# Nanobody design against a Burkholderiales acylphosphatase

The target is an acylphosphatase from Burkholderiales.

Target sequence: MNPGDKNEAIECRLVRLRGRVQGVGYRDACLHHARAKGITGWVRNRADGSVEAMLQGSRRELDAMCNWLRDGVPGAWVDALELTQVPPPFDRLDRFERLPSL

Starting nanobody, numbered sequentially along the chain: QVQLQESGGGLVQAGGSLRLSCAASGTTVSTRSMGWYRQAPGKEREFVAAIYRDGGAEYADSVKGRFTISRDNAKNTVYLQMNSLKPEDTAVYYCAVNIFSVSSGSLNYYWGQGTQVTVSS

Folding the sequences together gives this model.
């Protein structure tokens, strides 16, 4: 409605994906999809077998990204996606990167 | 390591103005998103304003148009200019920064000690 008030609030979500999500190309798929959609943040493996990601973008963009994370990666099987909204202030990220595993 | 220190609170009459300051150390305000929260007695801490690295600002609806967040990079300080103050603005005001630590893998909120603002009717 108001182009000059383009304050599409940039949301920040921390997500944890559990299931068969490691060793199946999940992080690279996530990296390429996020970059293609203009989502910034990062993705990494965790020692407990989960994949963790920080996602920044508009609500609509992040809803679509989270839907894709649930069932869009060939060879993966996601049992759960746990989502935490990160309240402001948060540093806005300029790109999407793969981080070292923890 | 990261420390935030608020100042500038006090007692002011309704309709008046105050400017709060948040001096930062251990981090650089020009590269960070910084914000203000407030907590009135018996209530949960609530978001007031944020300023982002690109200079954009976000405000809670209850303060929009009356409060302005800004920063002075040379002084490593963030400000909250509060105009047209109302009794319902009475609260302890906290400066905040949220820092992601790559090495620990954790999201860390750092808060100041708070500064009391009291608006008398």
């Amino acid at each position: 409605m108001n182009p000059g008030d383009k304050n599409e609030a940039i949301e920040c979500r921390l997500v944890r994906l559990r299931g068969r999500v490691q060793g199946v190309g999940y992080r690279d798929a996530c990296l390429h999809h996020a970059r293609a959609k203009g989502i910034t943040g990062w993705v990494r493996n965790r020692a407990d077998g989960s994949v963790e990601a920080m996602l920044q973008g508009s609500r609509r963009e992040l809803d679509a990204m989270c839907n894709w994370l649930r069932d869009g990666v060939p060879g993966a099987w996601v049992d759960a996606l746990e989502l935490t909204q990160v309240p402001p202030p948060f540093d806005r990220l300029d790109r999407f990167e793969r981080l070292p595993s923890l | 390591q990261v420390q935030l220190q608020e100042s500038g609170g006090g007692l002011v009459q309704a309709g008046g103005s105050l400017r709060l300051s948040c001096a930062a150390s251990g981090t650089t305000v020009s590269t960070r998103s910084m914000g203000w929260y407030r907590q009135a007695p018996g209530k949960e801490r609530e978001f007031v304003a944020a300023i982002y690295r690109d200079g954009g600002a976000e405000y809670a609806d209850s303060v929009k148009g009356r409060f302005t967040i800004s920063r002075d990079n040379a002084k490593n300080t963030v400000y909250l200019q509060m105009n047209s103050l109302k009794p319902e603005d009475t609260a302890v005001y906290y400066c905040a920064v949220n820092i992601f630590s790559v090495s620990s893998g954790s999201l860390n909120y750092y808060w100041g000690q708070g500064t009391q603002v009291t608006v008398s009717s």

All structures here are predictions, and every binding outcome is computed from them rather than measured.

## 1. R32N+Y52L+V97I

R32N+Y52L+V97I is predicted to be severely damaging. In the template, R32 in CDR1 forms a salt bridge with target D91, Y52 in CDR2 rests against target R92, and V97 in CDR3 grazes target P89. The variant has no reliable pose. Losing the charge and the aromatic ring are both plausible causes, but their effects cannot be separated. The starting design remains the template.

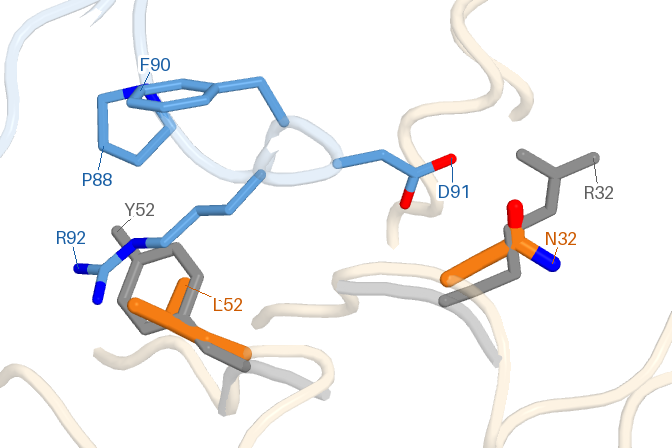
Y52L and R32N overlaid on the template's pose near target P88, F90, D91 and R92, with old side chains gray, new ones orange and target residues blue. Only one of the repeated predictions is pictured each time, with dashes for its possible hydrogen bonds; the text follows the consensus of the predictions, so the two can differ.

## 2. S33F+R53H

With S33F+R53H, the nanobody is far less likely to bind, by the model. The template's S33, in CDR1, lies against target P89 and F90, hydrogen bonds to the F90 backbone, and uses its own backbone to bond with target D91. R53 in CDR2 pairs with target D94. No convincing complex emerges, perhaps because phenylalanine crowds a close fit or because histidine is a poor salt-bridge partner. The edits are dropped.

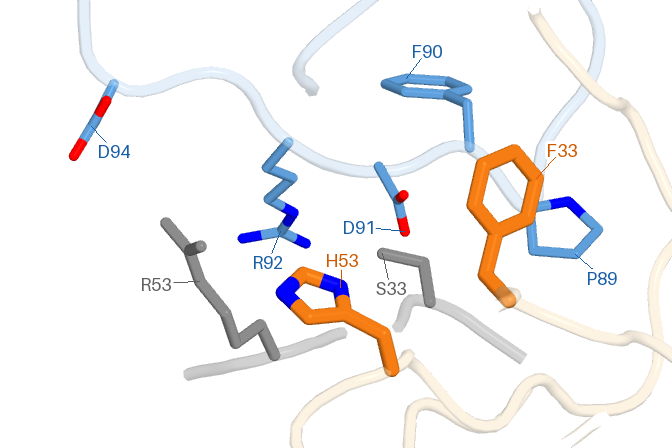
S33F and R53H beside target P89, F90, D91, R92 and D94.

## 3. N98R

N98R is predicted to impair binding badly and is discarded. N98 in CDR3 hydrogen bonds to the backbone of target P89, and with arginine there the model cannot place the nanobody with confidence. As this is the only edit, the site seems to suit a short, neutral side chain better than a long, charged one.

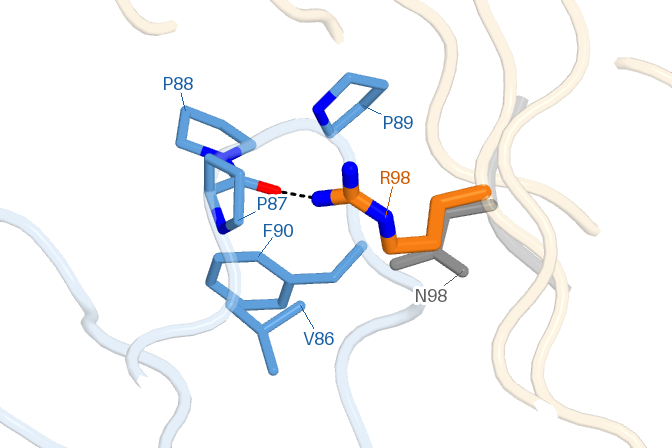
N98R beside the target stretch from V86 to F90.

## 4. F100I+Y109V

F100I+Y109V is far inferior by the score. Both residues are in CDR3, where F100 packs against target W42 and L99, while Y109 lies on target P87 and hydrogen bonds to its backbone. The variant's placement is uncertain. Aromatic rings pack well against tryptophan and proline, and the smaller, branched replacements probably cover less of these surfaces. The template stays.

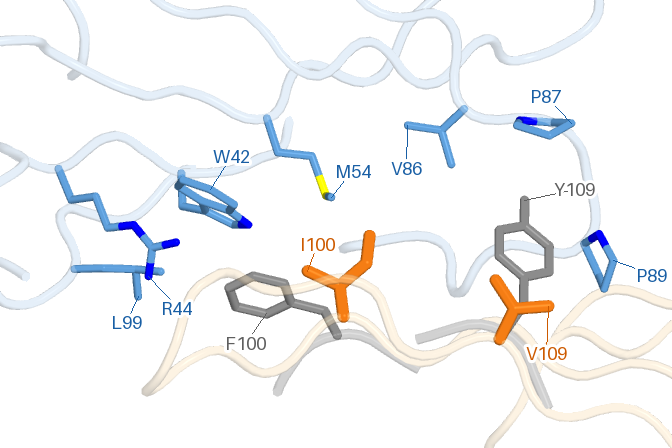
F100I and Y109V overlaid on the template's pose, with target residues including W42, P87 and L99.

## 5. R32T+S33N+Y52F

The R32T+S33N+Y52F variant is predicted to bind much more weakly and is set aside. It yields no dependable pose. Threonine cannot replace the salt bridge from binder R32 to target D91, asparagine adds bulk against target P89 and F90, and phenylalanine keeps the ring beside target R92 but lacks the hydroxyl. Loss of R32 is shared with step 1, which is suggestive but does not isolate it.

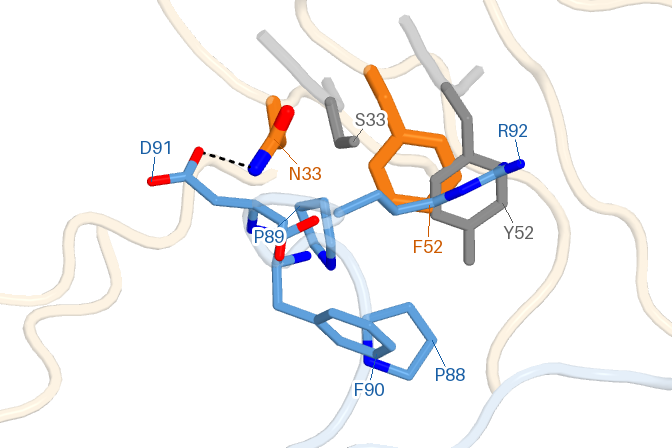
S33N and Y52F near target P88, P89, F90, D91 and R92.

## 6. G35K+A50G+G105I

The model predicts G35K+A50G+G105I to be highly damaging. In the template, G35 in CDR1 just reaches target P89, A50 in CDR2 packs against the same proline, and the backbone of G105 in CDR3 hydrogen bonds to target R44. No trustworthy pose remains. Lysine may not fit beside the proline, and isoleucine may suit the charged surroundings of R44 poorly. None of the edits is kept.

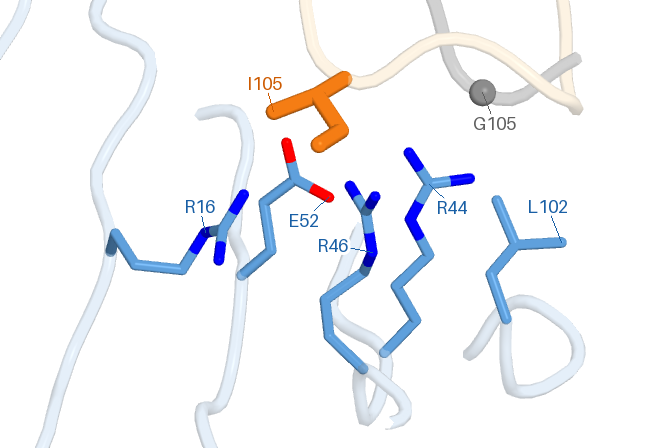
G105I overlaid on the template's pose near target R16, R44, R46, E52 and L102.

## 7. T31R

T31R is predicted to be tolerated, with essentially no change. This CDR1 position only brushes target D91, whether it holds threonine or arginine. A positive charge near an aspartate evidently does not guarantee a salt bridge. The template keeps T31.

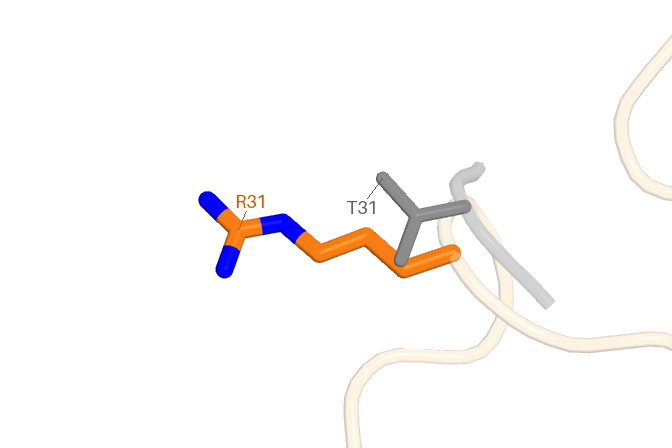
T31R, with no target residue close enough to be drawn.

## 8. S33A

S33A is predicted to improve binding and becomes the template. Alanine still packs against target P89 and F90 and keeps the bond from its own backbone to target D91, but it gives up serine's hydrogen bond to the F90 backbone. That bond therefore appears dispensable. A methyl group may fit this snug, largely nonpolar spot better than a hydroxyl that has to shed its water.

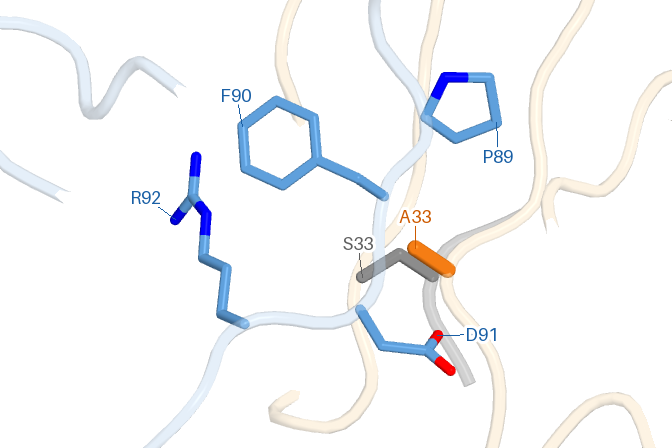
S33A against target P89, F90, D91 and R92.

## 9. A33P+G105I

A33P+G105I makes binding far less likely, by the model. The new proline packs against target P89, F90 and D91, but it has no backbone NH and the hydrogen bond to D91 disappears. The neighboring salt bridge from binder R32 goes too, and I105 loses the hold that glycine had on target R44. Binder Y52 and N98 gain contacts with target P89, apparently too little to compensate. The S33A template stays.

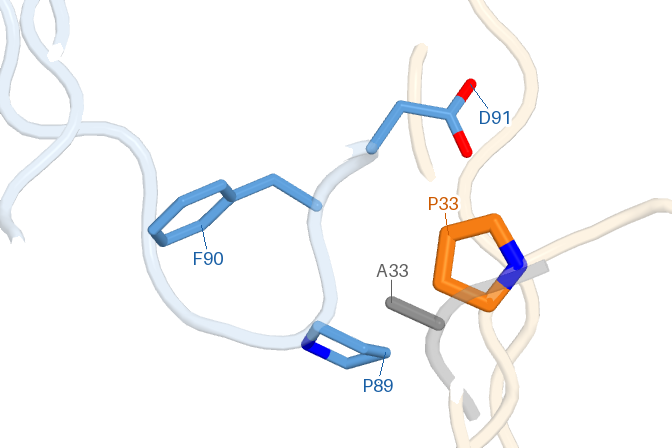
A33P against target P89, F90 and D91.

## 10. G35L

By the score, G35L is much inferior to the template and is not kept. The binder's glycine only skims target P89, yet leucine in its place leaves no credible pose. Glycine probably matters for the room it leaves for the target's proline-rich loop, which would also fit the result with lysine in step 6.

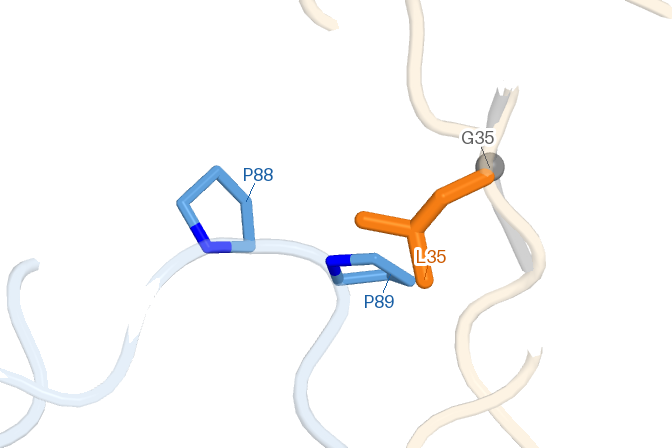
G35L overlaid on the template's pose beside target P88 and P89.

## 11. Y109F

Y109F leaves predicted binding about the same. Without the hydroxyl, the hydrogen bond to the backbone of target P87 is lost, but the ring now lies along target P87, P88 and P89, and binder N98 takes up a bond to the P87 backbone. These changes may offset each other, suggesting that the ring matters more than the hydroxyl. Y109 stays in the template.

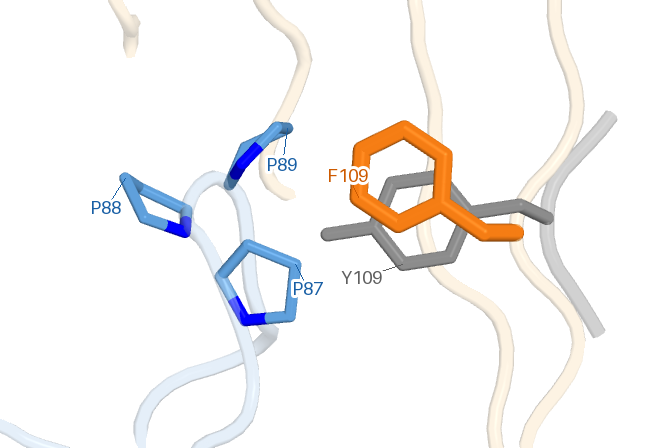
Y109F along target P87, P88 and P89.

## 12. E58N+G105S+S106E

E58N+G105S+S106E is predicted to be advantageous, and the variant becomes the template. Where the binder's G105 offered only a backbone bond to target R44, serine hydrogen bonds to target R44, R46 and E52. A hydroxyl can both donate and accept, which suits this patch of mixed charge. Binder F100 also gains packing against target L14.

Position 58 in CDR2 stays marginal, near target R92, and position 106 in CDR3 has no lasting contact before or after. S105 is thus the likeliest contributor, although it is not tested alone.

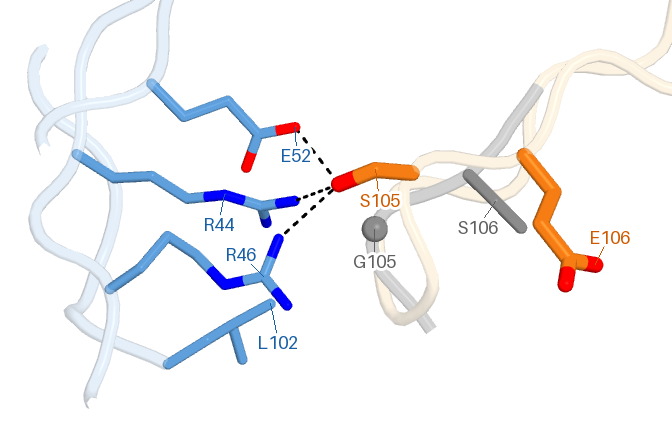
G105S and S106E near target R44, R46, E52 and L102.

## 13. T31D+F100L+Y109L

For T31D+F100L+Y109L, the prediction is much weaker binding. The template's F100 covers target L14, W42 and M54, whereas leucine reaches only M54. L109 hardly meets target P87, though binder N98 gains a bond to that backbone. D31 remains at the fringe of target D91, and the salt bridge between binder R53 and target D94 is lost. As in step 4, removing the aromatic rings together is a likely cause. The template is unchanged.

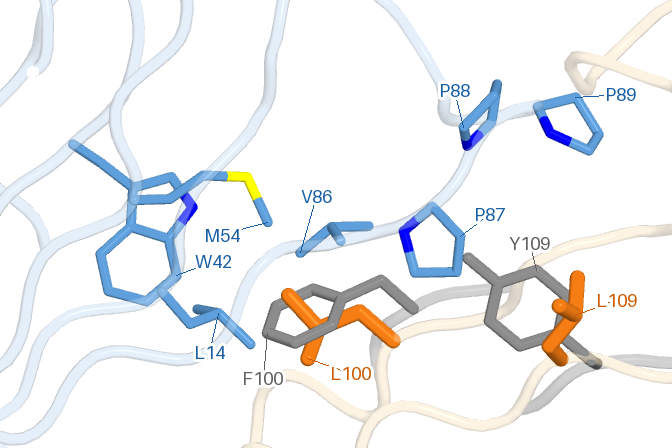
F100L and Y109L with target L14, W42, M54 and V86 to P89.

## 14. R32K+A33L+Y109W

R32K+A33L+Y109W is predicted to impair binding severely and is dropped. The model finds no settled pose. Lysine keeps the charge facing target D91 but lacks arginine's forked end, leucine adds bulk against target P89 and F90, and tryptophan enlarges the ring on target P87. Any of these could be responsible, though crowding at binder position 33 would agree with steps 2 and 5.

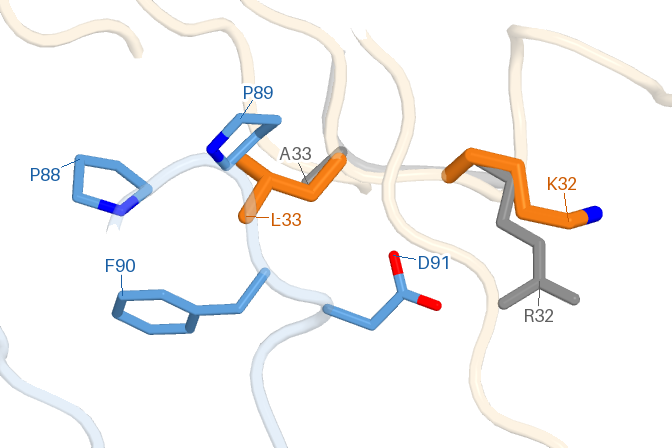
A33L and R32K overlaid on the template's pose near target P88, P89, F90 and D91.

## 15. T28S+V102M

The T28S+V102M variant is predicted to bind more tightly and takes over as the template. In CDR3, methionine keeps the backbone hydrogen bond that valine makes to target R44 and adds packing against target W42. Its longer, flexible side chain is well suited to lying on an aromatic ring. Position 28 in CDR1 makes no persistent contact with either residue, so the gain probably comes from M102.

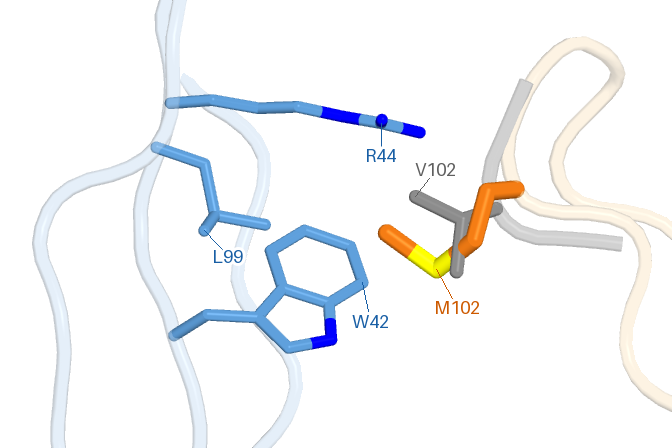
V102M near target W42, R44 and L99.

## 16. N58E+M102R+Y109F

N58E+M102R+Y109F is inferior by the score. Binder E58 forms a salt bridge with target R92. Binder R102 keeps the backbone bond to target R44, pairs with target E97 and touches target L99, but gives up the packing on target W42. F109 and N98 behave as in step 11, where Y109F was neutral, which points toward the other edits. Exposed salt bridges may be worth less than the lost nonpolar contact. The edits are not kept.

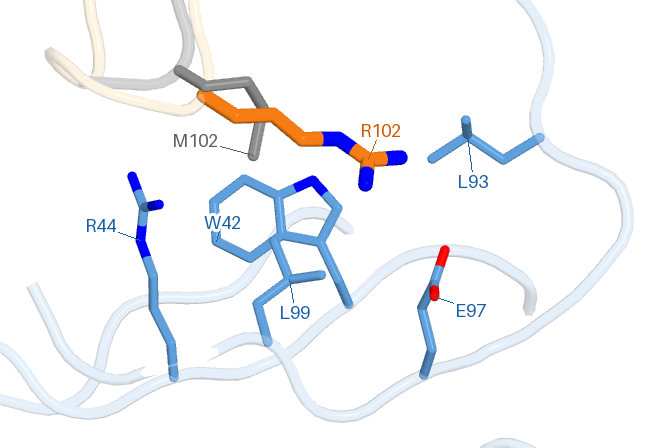
M102R among target W42, R44, L93, E97 and L99.

## What the target wants

The best design is the template from step 15, carrying T28S+S33A+E58N+G105S+V102M+S106E. It is far superior to the start by the score, and its interface is modelled with confidence.

Final sequence: QVQLQESGGGLVQAGGSLRLSCAASGTSVSTRAMGWYRQAPGKEREFVAAIYRDGGANYADSVKGRFTISRDNAKNTVYLQMNSLKPEDTAVYYCAVNIFSMSSSELNYYWGQGTQVTVSS

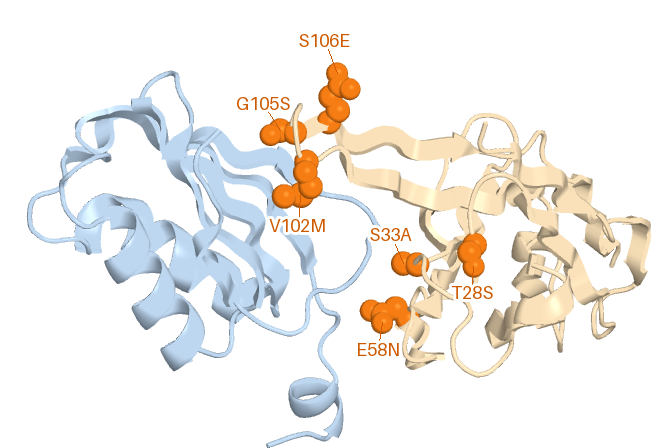
The final complex, with the target pale blue, the binder pale orange and the side chains that differ from the start shown as orange spheres.

Around the target loop from V86 to R92, the predictions favor aromatic packing and room for the prolines. The binder's framework Y37 and F47 meet P88, with Y37 also bonding to its backbone, while binder L107 covers V86 and binder Y52 meets R92. Binder position 109 suits tyrosine or phenylalanine against P87. Small residues fit best at A33 and G35, and N98 is preferred to arginine. Target D91 is held by binder R32 and the backbone of A33.

On the target's strands, the predictions favor an aromatic F100 over L14, W42 and M54, and a flexible, nonpolar M102 against W42. A small hydrogen-bonding S105 suits target R44, R46 and E52. The support for M102 and S105 comes from combined edits.

The clearest things to avoid are bulk at binder position 35 and arginine at 98. Combined edits also argue against larger residues or proline at 33, replacing R32, isoleucine at 105, and aliphatic residues at 100 and 109. Added charges at the edge of the interface bring no evident predicted gain.